# Substitutions in a minibinder against an Actinomycetota antitoxin

The target was an antitoxin from Actinomycetota.

Target sequence: MTVIPLADAKARLSAVVDEVRDTHDRVVITRNGRPEVVMLAVSDLEALEETLDLLSTPGALEQIRQAEADIDAGKGIDADQLRREFAARLEREQQ

Starting minibinder sequence: MSLLGLIALIFKELREIQKEGELTGEKLLEAHEKIEEKYKEFEKSGINASEAFQIALKVVENQ

The two are predicted to dock like this:
């Protein structure tokens, strides 16, 4: 987490935005030495909010842990395998 | 971004699709294609996007 005074943020706003977006580092902006606001990437805020929603869903965390264990046992899940599975599902649905 | 964060984003997308109807093979192919488009962003962080998709789908199907 990077901490900068408001004057520095004003002077370098575009560079600060690019740095926050590209590195996913948070920037705390101070005024008179006091922390006032934080800048973070929009994608990081969205992921945080959706994580909270997921964890508020009954049983979701346990289901995630079980799915991770199942995938680890089945090793090698990739995009091609998922595509083939979904295509097979589509074919069954059309019968 | 973390694996859990990606799982959560995909979970939301799948739930929104499910609200409109069933998670058909066609809708799952379309959703997975969107995640593949973002694949480059997550690969640099070491995150397996297909694994995250599979986990999110299993959670949605068990709800």
């Amino acid at each position: 987490m990077t901490v900068i005074p408001l004057a520095d943020a004003k002077a370098r706003l575009s560079a600060v935005v690019d740095e926050v977006r590209d590195t996913h580092d948070r920037v705390v902006i101070t005024r008179n030495g006091r922390p006032e606001v934080v800048m973070l990437a929009v994608s990081d805020l969205e992921a945080l909010e959706e994580t909270l929603d997921l964890l508020s869903t009954p049983g979701a965390l346990e289901q995630i842990r079980q799915a991770e264990a199942d995938i680890d046992a089945g090793k090698g899940i990739d995009a091609d395998q998922l595509r083939r599975e979904f295509a097979a599902r589509l074919e069954r649905e059309q019968q | 971004m973390s694996l859990l964060g990606l799982i959560a984003l995909i979970f939301k997308e799948l739930r929104e699709i499910q609200k409109e109807g069933e998670l058909t093979g066609e809708k799952l192919l379309e959703a997975h294609e969107k995640i593949e488009e973002k694949y480059k962003e997550f690969e640099k962080s070491g995150i397996n996007a297909s694994e995250a998709f599979q986990i999110a789908l299993k959670v949605v199907e068990n709800q």

All structures and binding effects were predicted by computation, and none was measured experimentally.

## A8N

The starting design served as the first template. Its A8, in helix 1, lay against target E50, T51 and L54. Replacing it with asparagine was predicted to be deleterious, so alanine stayed. N8 only grazed those residues, and binder L9 and I55 lost contact with target A47 and I71, respectively, although binder K58 and V59 gained contacts. A larger, polar side chain probably fitted poorly where a methyl group had sat close to the target helix.

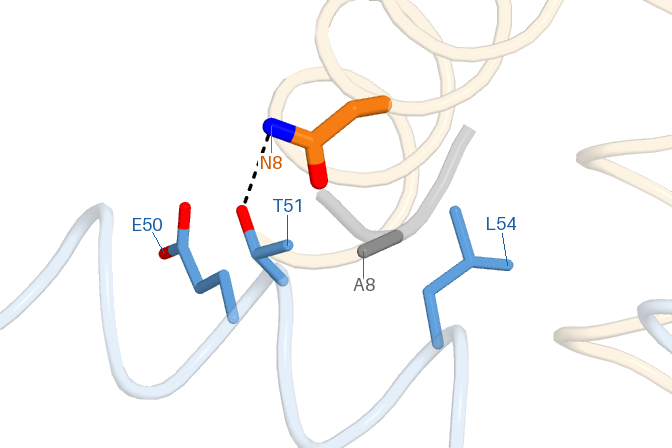
A8N beside target E50, T51 and L54, with the old side chain in gray, the new one in orange and target residues in blue. Dashes in these pictures mark polar contacts in a single prediction; the text goes by what most predictions agree on, which may be fewer bonds.

## Q54Y

Binder Q54, in helix 3, rested against target I77. The tyrosine mutant was predicted to bind better and became the template. Y54 kept the I77 contact, reached target A67, I71 and L82, and formed a hydrogen bond with D70. Binder E51 also came into contact with I77. The ring likely filled a hydrophobic patch that glutamine had only partly covered, while the hydroxyl suited the neighboring acid.

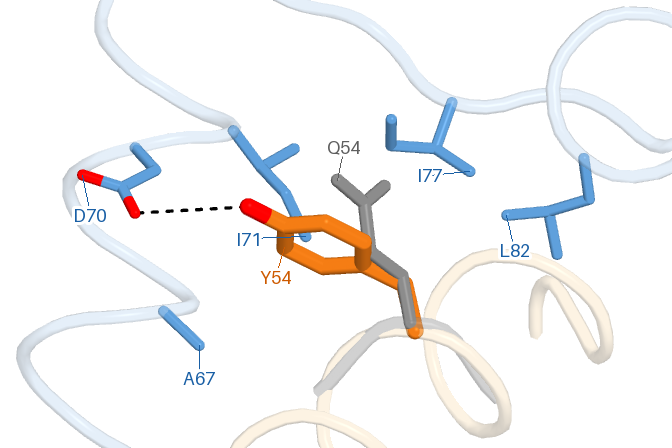
Q54Y with target A67, D70, I71, I77 and L82.

## K58R

One turn along helix 3, binder K58 touched target A67. Substitution with arginine was predicted to be neutral, and the template kept lysine. R58 lay against target Q66 and A67, hydrogen-bonded to Q63 and Q66, and formed a salt bridge with D70. These polar interactions may have done little more than repay the cost of removing water from the groups involved.

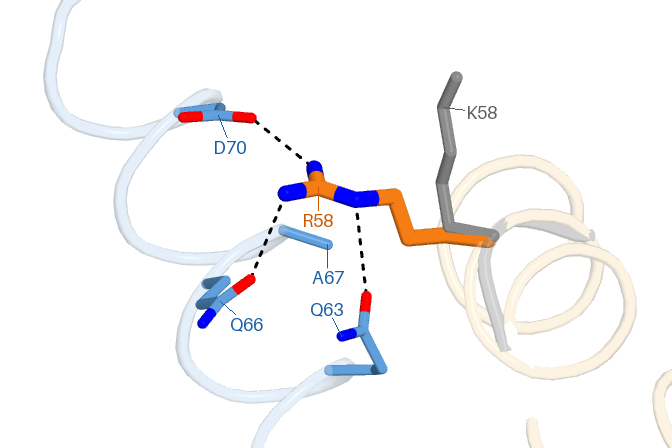
K58R with target Q63, Q66, A67 and D70.

## L29K

In helix 2, binder L29 contacted target R83 and F86. With lysine in its place, predicted binding was about the same, and the substitution was not adopted. K29 lost the R83 contact and only brushed F86. The leucine's packing therefore seemed to contribute little, perhaps because other binder residues also covered F86.

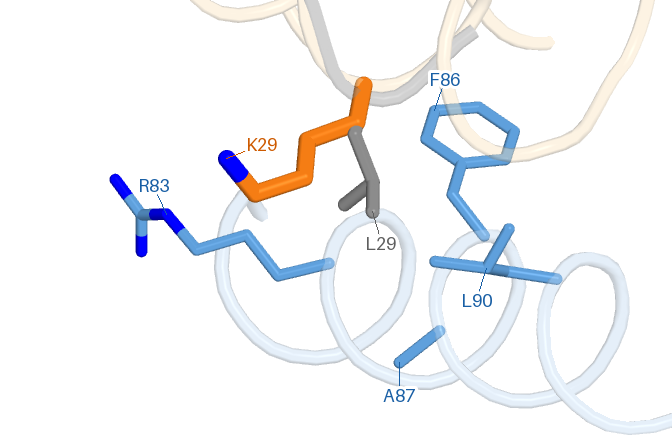
L29K near target R83, F86, A87 and L90.

## E26L

Binder E26, near the start of helix 2, made only glancing contact with target L90 and E93. Leucine here was computed to be neutral, leaving the template unchanged. L26 engaged the same residues just as lightly. The position was probably too peripheral for a hydrophobic side chain to bury much surface.

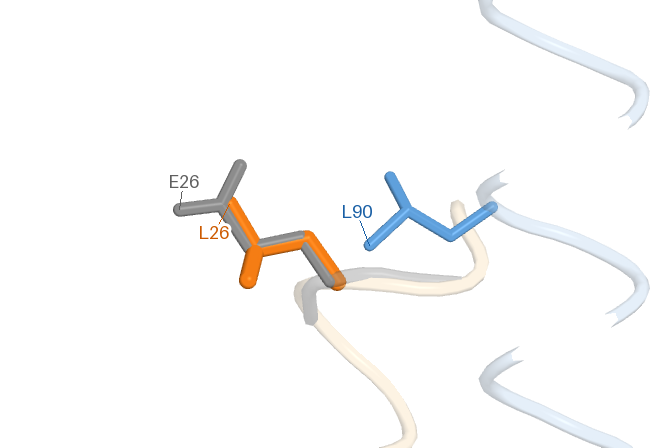
E26L near target L90.

## K58F

This mutant placed phenylalanine at binder position 58, where lysine had been resting on target A67. The predicted effect was positive, and K58F joined Y54 in the template. F58 lay across target Q63, Q66 and A67, and neighboring binder V59 gained a contact with target I64. A flat, rigid ring plausibly covered the alanine and the methylene groups of the glutamines, gaining more from burial than arginine had from polar bonds.

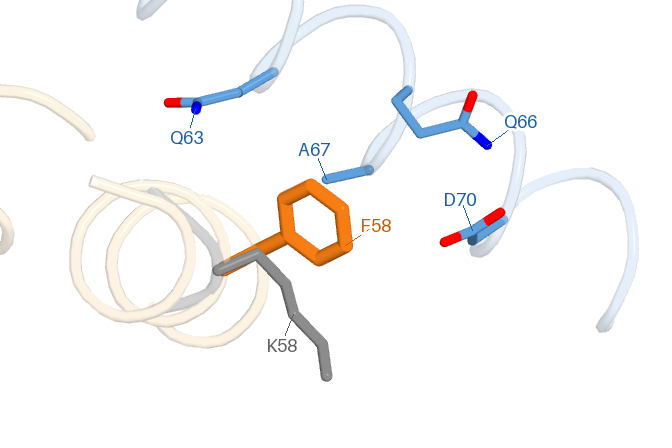
K58F beside target Q63, Q66, A67 and D70.

## G25N

Binder G25, in helix 2, formed a hydrogen bond to target E93 through its backbone. Predicted binding was weaker with asparagine, and glycine was retained. N25 touched target R89, L90 and E93 and hydrogen-bonded to E93, but binder L28 lost target R89 and binder V59 lost target I64. Adding a side chain at this close approach may have shifted the target helix enough to disturb more useful packing.

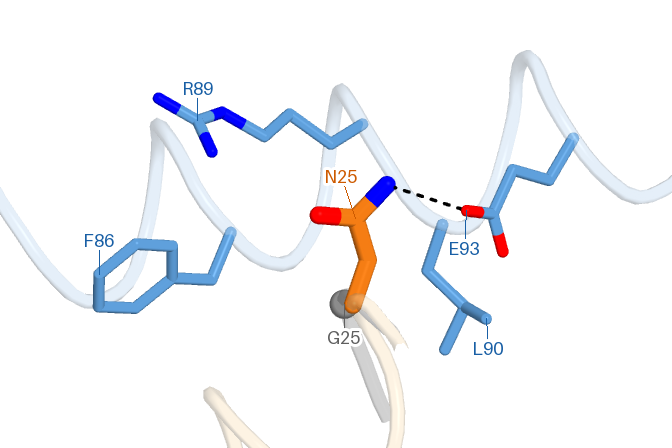
G25N among target F86, R89, L90 and E93.

## F42Y

Farther along helix 2, binder F42 just skimmed target H24. The tyrosine mutant was predicted to bind about as well as the template and was set aside. Y42 had no persistent contact with the target, so the added hydroxyl apparently found no partner there, and the faint H24 contact seemed dispensable.

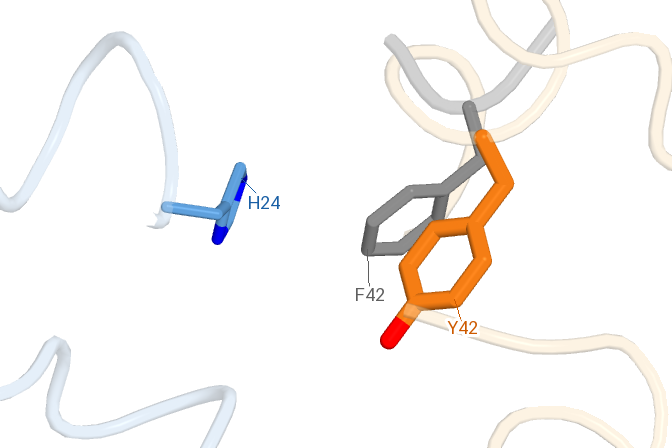
F42Y near target H24.

## E41D

Binder E41, also in helix 2, had no lasting contact with the target in this template. Shortening it to aspartate was predicted to be neutral, and glutamate stayed. D41 was likewise out of contact. Keeping the charge at a position with no partner presumably left the interface much as it was.

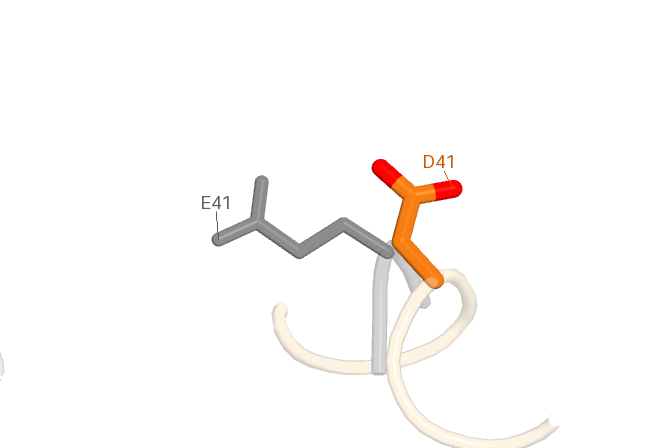
E41D, with no target residue close enough to be drawn.

## E36Y

Binder E36, in the middle of helix 2, formed a salt bridge with target R83. Exchanging it for tyrosine made no appreciable difference to predicted binding, so the template stood. Y36 leaned on target A79, while binder E33 took up a salt bridge with R83. The nearby acid and the new packing may have compensated for the lost ion pair, which left open how much a partner for R83 mattered.

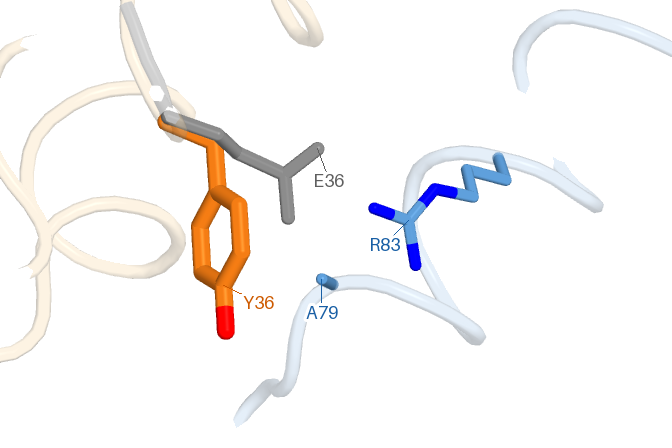
E36Y with target A79 and R83.

## I55L

In helix 3, binder I55 sat against target I64, A67 and I71. Its isomer leucine was computed to be unfavorable and was not carried forward. L55 kept A67 and I71 but touched target E68 in place of I64, and binder V59 lost contact with target Q63. Because the two side chains were similar in size and hydrophobicity, shape was the likely cause: moving the branch outward appeared to turn the side chain from a nonpolar partner toward a charged one.

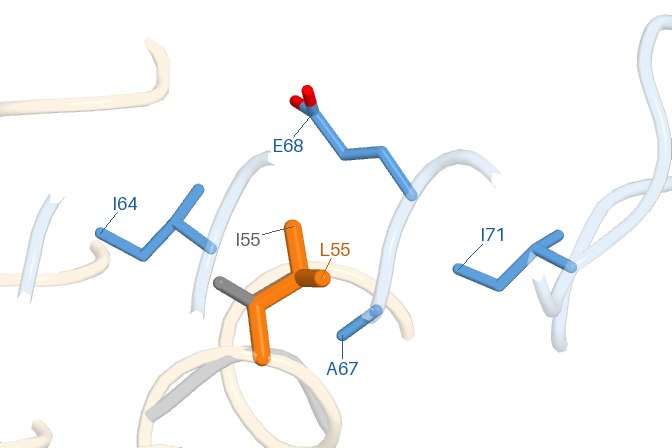
I55L among target I64, A67, E68 and I71.

## F58Y

Binder F58 covered target Q63, Q66 and A67. Adding a hydroxyl to make tyrosine had a neutral predicted effect, and phenylalanine remained in the template. Y58 covered the same residues and formed no new hydrogen bond with the target. This suggested that the ring itself was the useful feature.

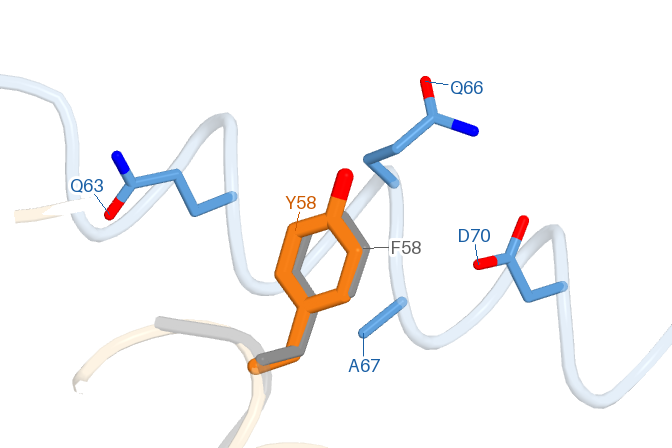
F58Y with target Q63, Q66, A67 and D70.

## L28Y

Binder L28, in helix 2, nestled against target F86 and R89. The tyrosine mutant was predicted to bind worse, so leucine was kept. Y28 touched the same residues, and the contacts did not explain the result. The bulkier ring or its polar tip may have been harder to accommodate.

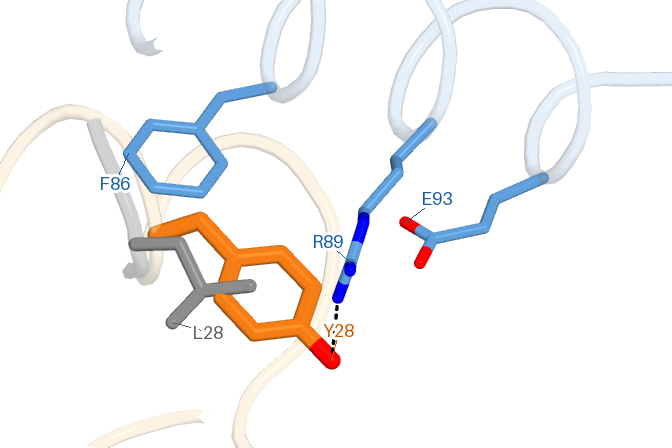
L28Y beside target F86, R89 and E93.

## H32M

Binder H32, one turn farther along helix 2, contacted target A79, L82 and F86. Methionine was predicted to be neutral and was not adopted. M32 preserved those contacts and added target R83. Elsewhere, binder T24 reached target E93, while binder N48 lost a hydrogen bond to the backbone of target I77. The gains and losses may have canceled, or the site may simply have accepted either side chain as a way to fill the space.

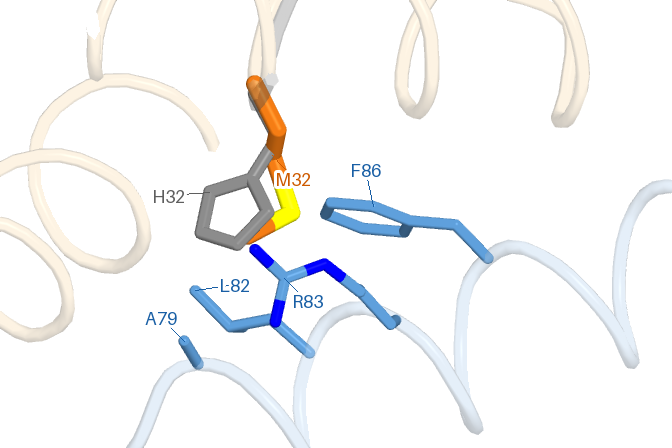
H32M among target A79, L82, R83 and F86.

## S45L

Binder S45, toward the end of helix 2, made no consistent contact with the target. Substitution with leucine was predicted to be beneficial, and L45 entered the template alongside Y54 and F58. It settled against H24, in a target loop, although binder N48 lost its hydrogen bond to the backbone of target I77. The longer, nonpolar side chain probably spanned a gap that serine could not, extending the interface onto the histidine.

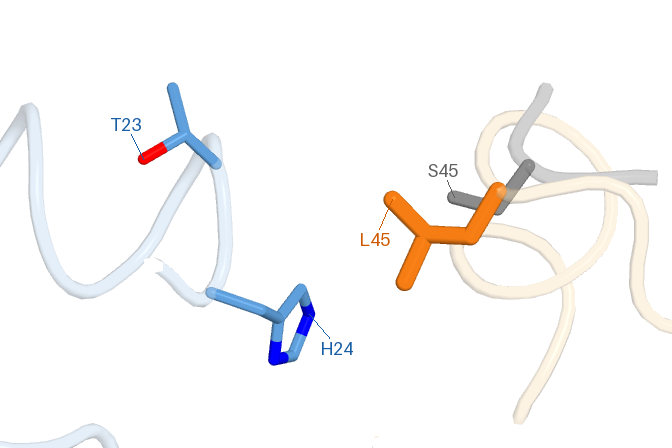
S45L near target T23 and H24.

## F11Y

In helix 1, binder F11 lay against target L54. Predicted binding was essentially unchanged with tyrosine, and the template kept phenylalanine. Y11 still touched L54. Binder K12 gained a salt bridge with target E50, whereas binder E36 lost its bridge with target R83 and binder Q63 lost its hydrogen bond to the backbone of target P58. Either ring seemed able to cover the leucine, and the polar changes may have roughly balanced.

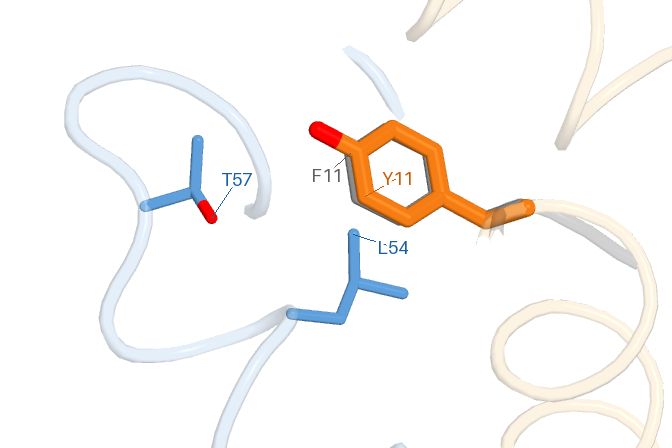
F11Y with target L54 and T57.

## F58L

This mutant put leucine in place of binder F58, whose ring spanned target Q63, Q66 and A67. The predicted effect was negative, and F58 was retained. L58 made only faint contact with target Q63 and A67. Binder Y54 lost target A67, and binder V59 lost target Q63 and I64; contacts gained by binder I7, N48 and Q63 evidently did not compensate. Hydrophobicity alone thus seemed insufficient, and the breadth of an aromatic ring probably supported both this contact and the packing around it.

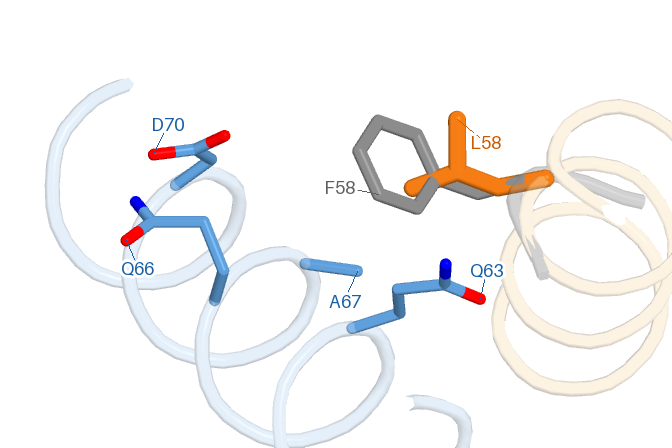
F58L beside target Q63, Q66, A67 and D70.

## S45L+Q54Y+K58F

The best design overall was S45L+Q54Y+K58F. It was predicted to bind far better than the starting design, and its interface was modelled with confidence.

Final sequence: MSLLGLIALIFKELREIQKEGELTGEKLLEAHEKIEEKYKEFEKLGINASEAFYIALFVVENQ

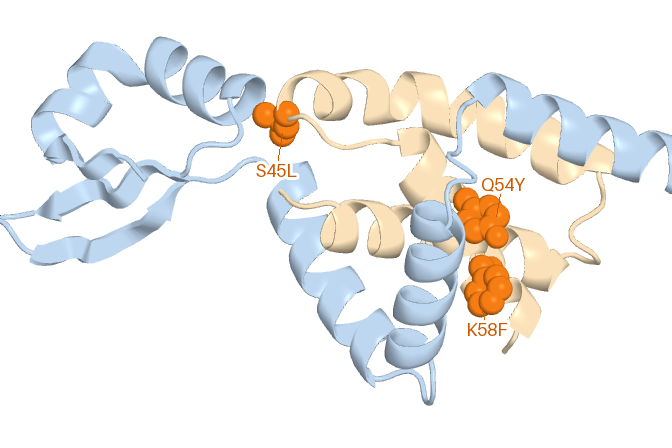
The whole final complex, with the target in pale blue, the binder in pale orange and the side chains of S45L+Q54Y+K58F as orange spheres.

## What the target wanted from a binder

The predictions favored broad, well-fitted packing from binder helix 3 onto the target stretch from Q63 to L82. That meant tyrosine at binder position 54 for the patch formed by target A67, I71, I77 and L82, isoleucine at 55 to reach target I64, and phenylalanine or tyrosine at 58 over target Q63, Q66 and A67. On helix 2, leucine at 45 was favored for reaching target H24.

Elsewhere, the predictions preferred small residues where the chains ran close: alanine at binder position 8 and glycine at 25. Target F86 was surrounded by binder L28, L29, H32, F53 and L57. Within this group, position 28 preferred leucine to tyrosine, while 29 tolerated lysine and 32 tolerated methionine. F53 and L57 were not varied, nor was binder E61, which formed a salt bridge with target R89.

The changes to avoid, by prediction, were asparagine at binder positions 8 or 25, tyrosine at 28, and leucine in place of I55 or F58. Extra polar bonds from arginine at 58 brought no predicted gain, nor did the substitutions tried at 11, 26, 36, 41 and 42. Overall, the predictions favored covering more target surface with aromatic or nonpolar side chains shaped to fit each site, while preserving the packing already in place.